# Side-chain replacements in a minibinder against holo-[acyl-carrier-protein] synthase

The target was holo-[acyl-carrier-protein] synthase.

Target sequence: MIVGLGVDVVDVARFAESLARTPGMRDRLFTPGELGPDHNPRSDQSLAARFAAKEAIAKALEAPAGLSWQDAEVVTAESGKPELVITGTVRTAAHALGVKSVHLSLAHDGGIATAYVILEG

Starting binder sequence: GAEEVFKAFQSLHLQFYDLGQRELKFQAFDYAADVLEDEKEPDPEERRRRIEKLEKVVAELQRILAEVRRQQ

Predicted structure:
């Protein structure tokens, strides 16, 4: 049963400019795994898609107060598919709604990053 | 403290996004970034003054959020 759904669209250039103004925000928005290693950091498009995923799951949960950006982490499975791992504040909200599975799709094209989240109970 | 203020802006960002309040969403994100910039201030009295101003902004945005929700 679908318990929630959310979609988000992020302007990659605008997002990249925000991070350039305040580099410390990278460490507050993303886990080390999402940022990638220093010698091969994740691209602006990829980070924008991951930020879109955090916004999309918040919308799917109907944005309760107190959600943390880092509690929704995009992880690449062995297959190469992106997946959402939920912890802390996000997991608590999802559990309260009876969520059993989180489904994620990411895309970017034309300077726009998109994330789509389905919460299945 | 600064961590509590940052978390408040983070929460406001996601709530304004959900309500379709794009400008307020961007403002909340930028204010969260301002908390991090204020932490770089070497003078502890000035840091305290700046964070107190941001606390007032949190309160104002929370009031606006409540009003937006009442109109839904």
């Amino acid at each position: 049963m679908i318990v929630g759904l959310g979609v988000d669209v992020v302007d990659v250039a605008r997002f990249a400019e925000s991070l350039a103004r305040t580099p410390g925000m990278r460490d507050r928005l993303f886990t080390p795994g999402e940022l990638g290693p220093d010698h091969n950091p994740r691209s602006d498009q990829s980070l924008a898609a991951r930020f879109a995923a955090k916004e999309a799951i918040a919308k799917a949960l109907e944005a309760p107060a107190g959600l943390s950006w880092q509690d929704a982490e995009v992880v690449t499975a062995e297959s190469g598919k992106p997946e959402l791992v939920i912890t802390g504040t996000v997991r608590t909200a999802a559990h309260a709604l009876g969520v059993k599975s989180v489904h994620l799709s990411l895309a970017h094209d034309g300077g726009i990053a998109t994330a789509y989240v389905i919460l299945e109970g | 403290g600064a961590e509590e203020v940052f978390k408040a802006f983070q929460s406001l960002h996601l709530q304004f996004y959900d309500l379709g309040q794009r400008e307020l969403k961007f403002q909340a994100f930028d204010y969260a970034a301002d908390v991090l910039e204020d932490e770089k201030e070497p003078d502890p009295e000035e840091r305290r003054r700046r964070i107190e101003k941001l606390e007032k902004v949190v309160a104002e945005l929370q009031r606006i959020l409540a009003e937006v929700r009442r109109q839904q």

All structures and binding outcomes here were predicted computationally; none was measured.

## 1. Gln10Trp

Gln10Trp, in the binder's first helix, was strongly disfavored by the calculation relative to the starting design, the current lead. Glutamine had rested against target Ser68 and Trp69 and hydrogen-bonded to the Trp69 backbone. The variant could not be placed reliably, perhaps because an indole was too bulky for this site.

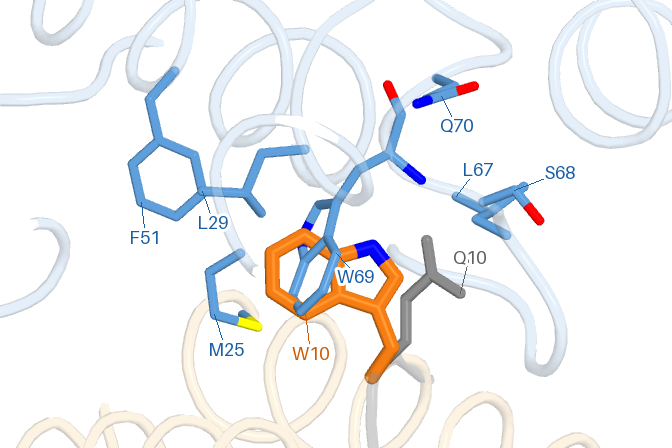
Gln10Trp overlaid on the lead's pose near target Ser68 and Trp69, with the old side chain gray, the new one orange and target residues blue. Each close-up shows one of several predicted models, with close polar atoms joined by dashes; some don't hold up in repeat predictions, and the text doesn't count them.

## 2. Leu36Lys

The calculation strongly disfavored Leu36Lys, in the second helix. Leucine had nestled among target Thr22, Gly24, Met25 and Arg28. No dependable binding mode emerged for lysine, which would probably have brought a partly buried positive charge close to that arginine.

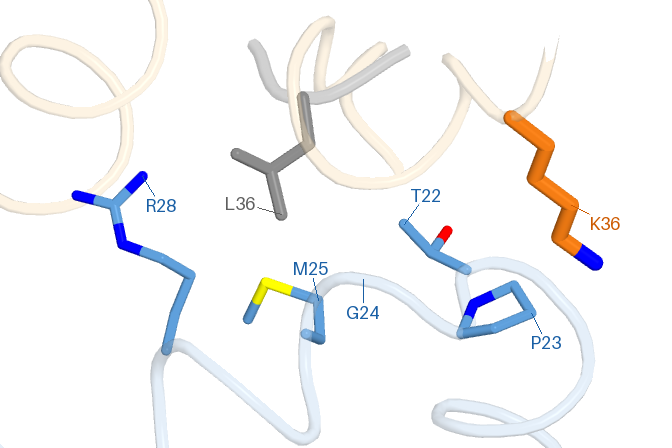
Leu36Lys overlaid on the lead's pose beside target Thr22, Met25 and Arg28.

## 3. Phe29Val

Phe29Val, also in the second helix, was heavily disfavored. The binder's phenyl ring had met a hydrophobic cluster of target Met25, Leu29, Phe51 and Trp69. The variant's position was uncertain, but valine, though nonpolar, was likely too short to fill the same space.

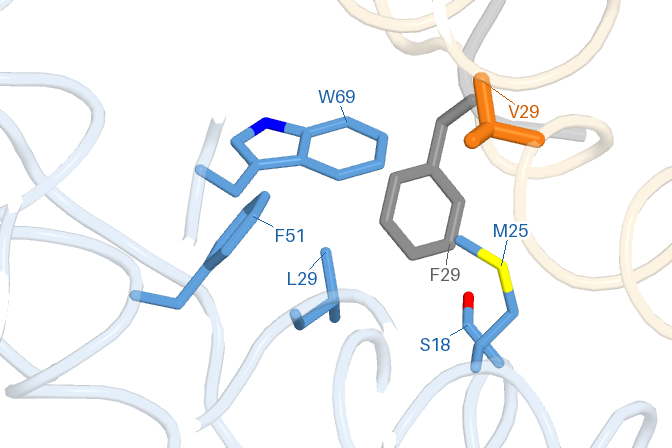
Phe29Val on the lead's pose among target Met25, Leu29, Phe51 and Trp69.

## 4. Leu36Gln

Against the current lead, Leu36Gln was disfavored by a wide margin. The model settled on no convincing complex. Since glutamine is neutral, this result and the lysine variant together suggested that the target patch around Met25 needed a nonpolar partner.

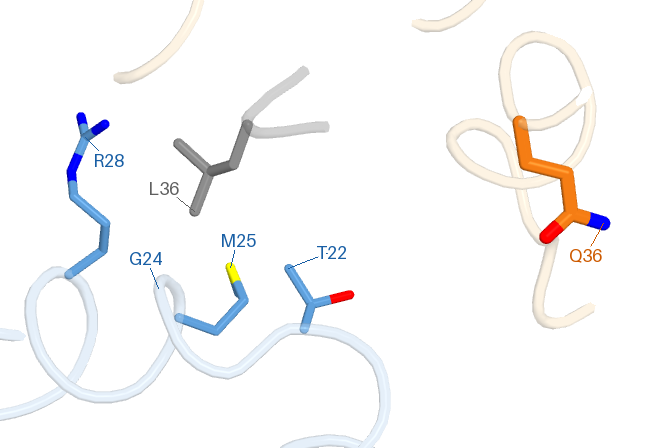
Leu36Gln on the lead's pose near target Thr22, Gly24, Met25 and Arg28.

## 5. Gln10Phe

The replacement Gln10Phe was disfavored by the calculation. Its contacts could not be assigned with confidence. Like tryptophan, phenylalanine put a ring in place of the amide that had bonded to the backbone of target Trp69, a plausible cost in both cases.

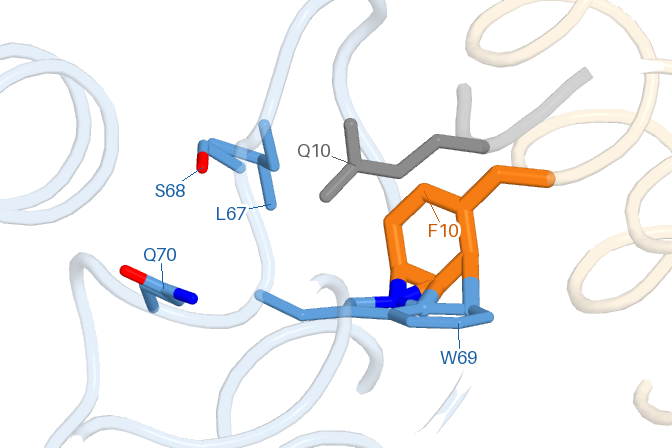
Gln10Phe beside target Leu67, Ser68, Trp69 and Gln70.

## 6. Phe6Leu

In the first helix, Phe6Leu proved strongly disfavored. Phenylalanine had lain against target Met25, Arg28 and Trp69, and the variant had no well-defined placement. Hydrophobicity alone seemed insufficient, possibly because a flat aromatic face suits neighboring sulfur, guanidinium and indole groups.

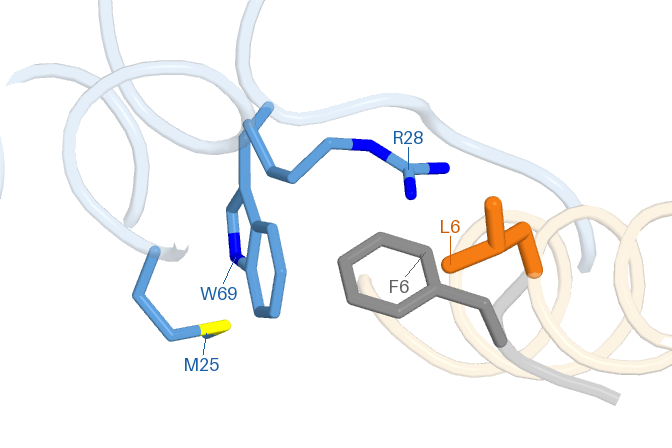
Phe6Leu overlaid on the lead's pose with target Met25, Arg28 and Trp69.

## 7. Ser11His/Phe29Val

The pair Ser11His/Phe29Val was sharply disfavored. Binder Ser11 had hydrogen-bonded to the backbone of target Gly66, while binder Phe29 had occupied the hydrophobic cluster. No trustworthy complex resulted. Phe29Val had been very costly alone, so the histidine's own effect could not be judged.

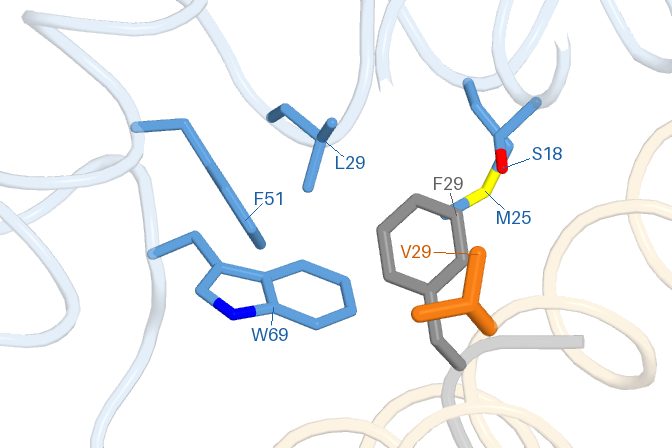
Phe29Val on the lead's pose, surrounded by target Met25, Leu29, Phe51 and Trp69.

## 8. Gln15Asn

The calculation heavily disfavored Gln15Asn. This first-helix glutamine had leaned on Ala63 and Ala65 in a target loop. Asparagine keeps the amide but is one methylene shorter and less suited to helices. Either difference might have mattered, though the variant's placement was too uncertain to tell.

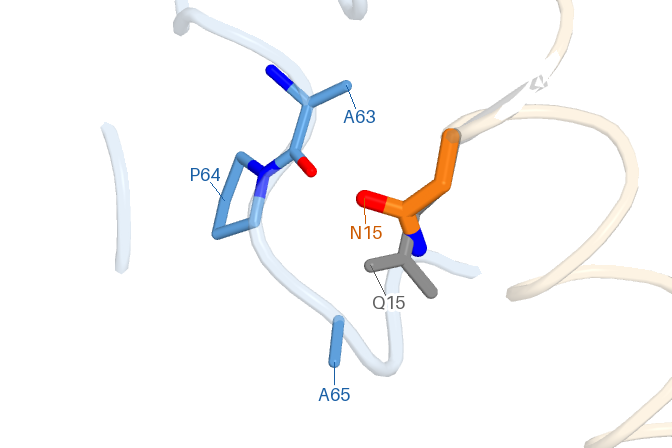
Gln15Asn on the lead's pose next to target Ala63, Pro64 and Ala65.

## 9. Gln15Tyr

At the same position, Gln15Tyr was disfavored. Tyrosine touched target Ala63 and hydrogen-bonded to its backbone, but gave up Ala65. Binder Gln10 left target Ser68 and moved its backbone bond from Trp69 to Leu67, and binder Ser11 lost its bond to target Gly66. These disturbances along the loop apparently outweighed the gains, which included a contact between binder Phe29 and target Ser18.

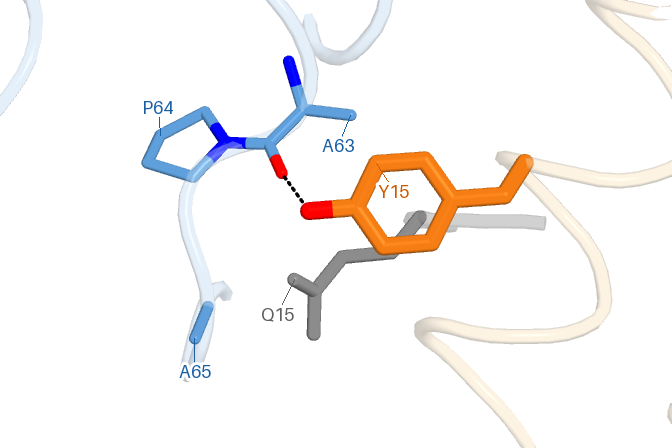
Gln15Tyr alongside target Ala63, Pro64 and Ala65.

## 10. Glu3Trp

Near the binder's N-terminus, Glu3Trp was strongly disfavored by the calculation. Glutamate had formed a salt bridge with target Arg28, which tryptophan could not reproduce. The model found no reliable arrangement, suggesting that the charge pair helped to position the first helix.

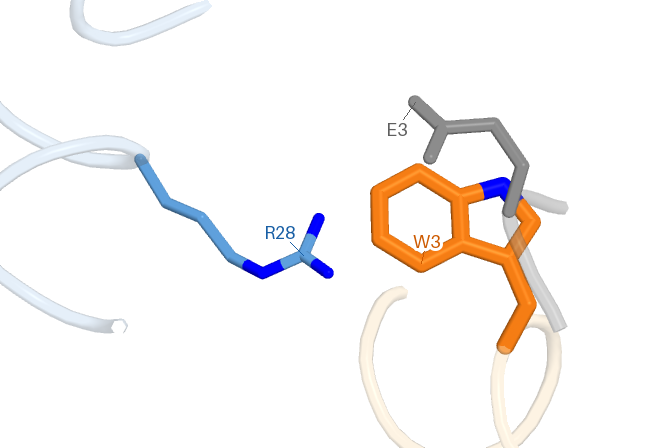
Glu3Trp with target Arg28.

## 11. Phe26Asp/Glu37Trp

The pair Phe26Asp/Glu37Trp, in the second helix, was favored and became the current lead. Aspartate formed a salt bridge with target Arg14, where phenylalanine had only rested against it. Tryptophan kept the glutamate's contact with target Thr22 and added a hydrogen bond to it, while binder Asp30 lost its salt bridge to target Arg21. Either replacement, or both, could have supplied the gain.

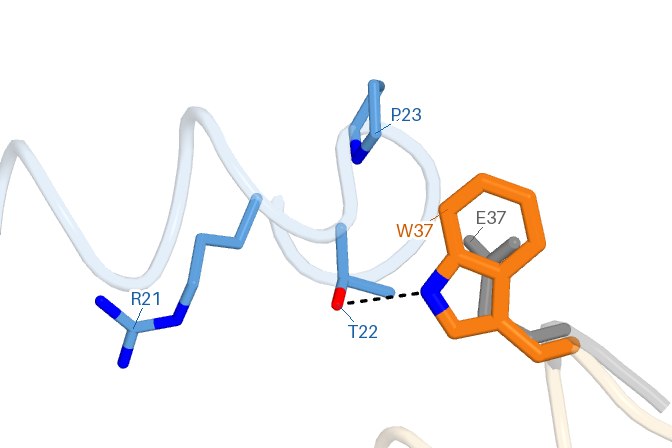
Glu37Trp near target Arg21, Thr22 and Pro23.

## 12. Asp26Asn

The calculation was indifferent to Asp26Asn, and the current lead kept aspartate. Asparagine only grazed target Arg14, so the lost salt bridge seemed to matter little. The preceding gain may therefore have come from adding binder Trp37 or removing binder Phe26.

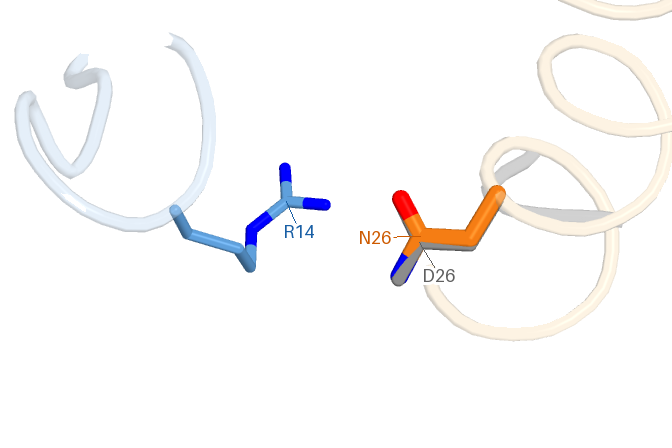
Asp26Asn beside target Arg14.

## 13. Phe6Glu/Phe29Leu

Together, Phe6Glu/Phe29Leu were disfavored by a large margin. Both binder rings had contacted target Met25 and Trp69, and without them no credible complex was predicted. A carboxylate and a smaller aliphatic group probably covered this surface poorly, but their effects could not be separated.

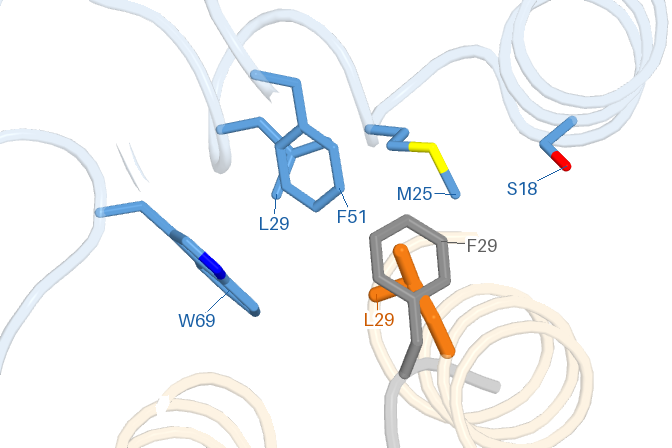
Phe29Leu among target Met25, Leu29, Phe51 and Trp69.

## 14. Leu36Gln

Repeated on the lead carrying Phe26Asp/Glu37Trp, Leu36Gln was again strongly disfavored. Leucine had still been in contact with target Thr22, Gly24, Met25 and Arg28, and glutamine again left the docking uncertain. The neighboring binder Trp37 evidently did not compensate.

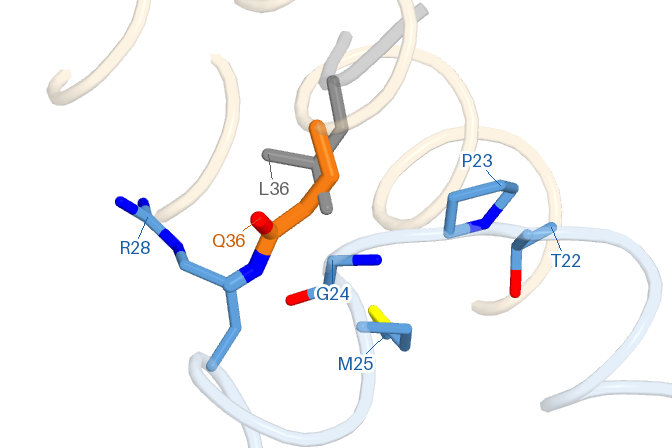
Leu36Gln near target Thr22, Gly24, Met25 and Arg28.

## 15. Ser11Gln

The calculation disfavored Ser11Gln. Glutamine kept the hydrogen bond to the backbone of target Gly66, added one to that of Ala63 and touched Ala65. However, binder Gln10 left target Ser68 and switched its backbone bond from Trp69 to Leu67, just as with Gln15Tyr. Target Glu55 also gained contact with binder His13 and lost it with binder Leu14. The recurring switch suggested that larger side chains here upset the fit along the loop.

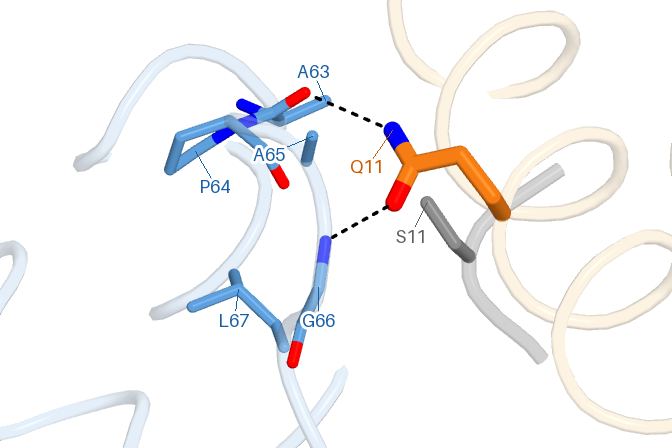
Ser11Gln alongside target Ala63, Ala65 and Gly66.

## 16. Phe6Ser

Phe6Ser came out heavily disfavored. Its binding mode was unresolved, but a small hydroxyl side chain could hardly have covered target Met25, Arg28 and Trp69 as the ring had. Together with Phe6Leu, this pointed to a need for a large aromatic group.

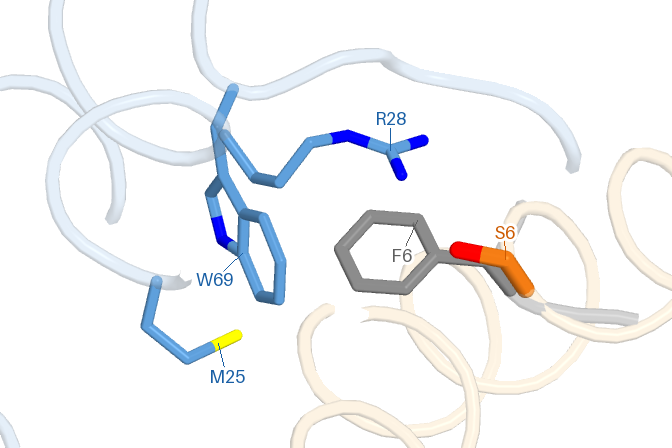
Phe6Ser overlaid on the lead's pose near target Met25, Arg28 and Trp69.

## 17. Tyr17Val

In the first helix, Tyr17Val was strongly favored by the calculation and joined the current lead. Valine retained the contacts with target Glu55 and Lys59 but gave up tyrosine's packing and hydrogen bond with Asp8. Binder His13 regained its contact with target Phe51, and binder Lys25 its salt bridge with target Glu55. In the third helix, binder Arg69 hydrogen-bonded to the backbone of target Ala63. Removing the bulky ring may have let the binder seat better overall.

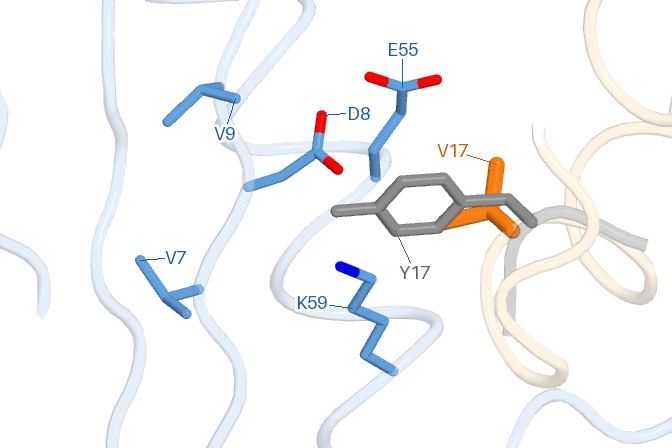
Tyr17Val near target Asp8, Glu55 and Lys59.

## 18. Ala32Ile/Ala33Arg

The calculation strongly disfavored Ala32Ile/Ala33Arg, in the second helix. Binder Ala32 had only skimmed target Met25 and Trp69, whereas isoleucine settled against Met25. Binder Ala33 had touched target Thr22 and Met25; arginine kept only Thr22 and brought its positive charge near target Arg21. Binder Phe6 also lost target Met25, and binder Val17 and Asp18 lost target Lys59. Repulsion, crowding or both could have been responsible.

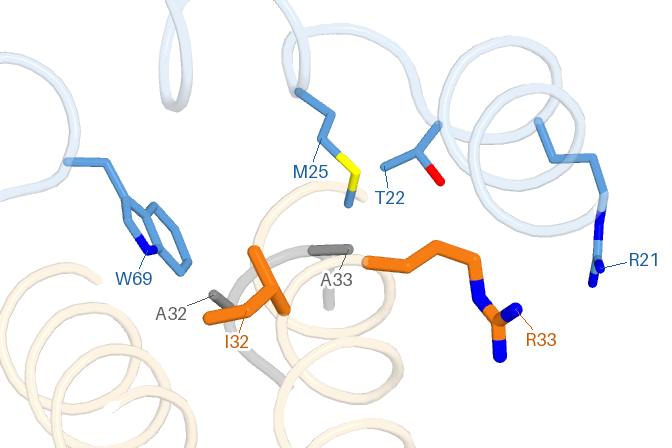
Ala32Ile/Ala33Arg with target Arg21, Thr22, Met25 and Trp69.

## 19. Asp18Ala

Asp18Ala, in the first helix, was favored over the current lead and was kept. Alanine still touched target Glu62 and Ala63, though no longer Lys59. The benefit may have come from removing a negative charge beside that glutamate, or from alanine's greater helix propensity.

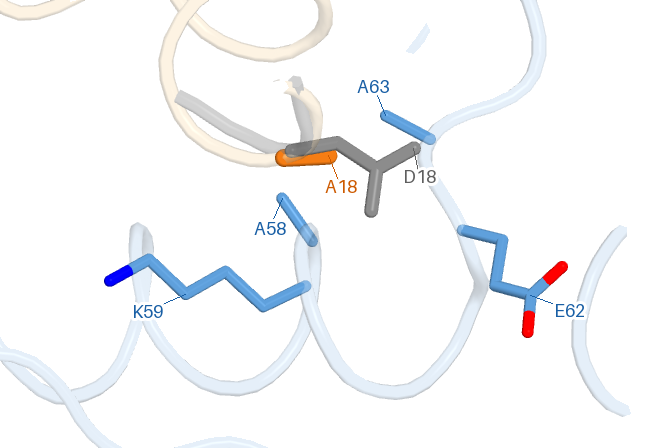
Asp18Ala beside target Lys59, Glu62 and Ala63.

## The resulting design

The best design carried Tyr17Val/Asp18Ala/Phe26Asp/Glu37Trp. It was strongly favored over the start, and its interface was predicted with confidence.

Final binder sequence: GAEEVFKAFQSLHLQFVALGQRELKDQAFDYAADVLWDEKEPDPEERRRRIEKLEKVVAELQRILAEVRRQQ

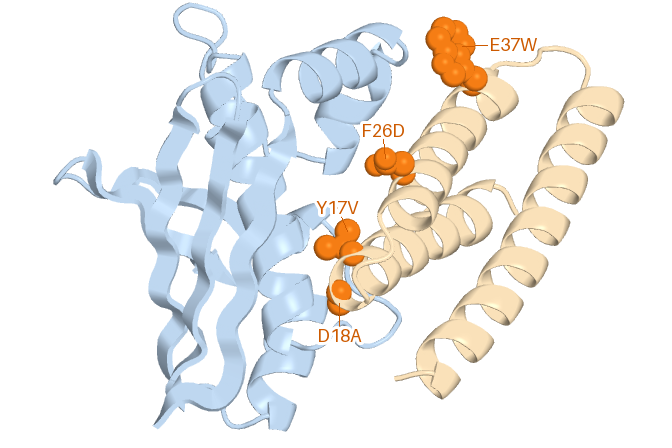
The whole final complex, with the target pale blue, the binder pale orange and side chains that differ from the start as orange spheres.

## What this target wants from a binder

The predictions favored a nonpolar core of binder Phe6, Phe29 and Leu36 around target Met25, with both rings also reaching Trp69. Smaller aliphatic residues did not substitute for the rings, nor polar ones for the leucine. Beside this core, an acidic residue at binder position 3 was preferred over tryptophan opposite target Arg28.

Along the target stretch from Ala63 to Trp69, the predictions favored keeping binder Gln10, Ser11 and Gln15. Size appeared to matter as much as polarity, since longer side chains at 11 and 15 added hydrogen bonds yet were disfavored.

Near target Glu55, Lys59 and Glu62, small nonpolar residues were preferred: valine at binder position 17 and alanine at 18. Aspartate or asparagine at 26 was favored in combination with tryptophan at 37. The calculations argued against thinning the hydrophobic core, crowding the target loop, or combining extra bulk at binder position 32 with a positive charge at 33, next to target Arg21.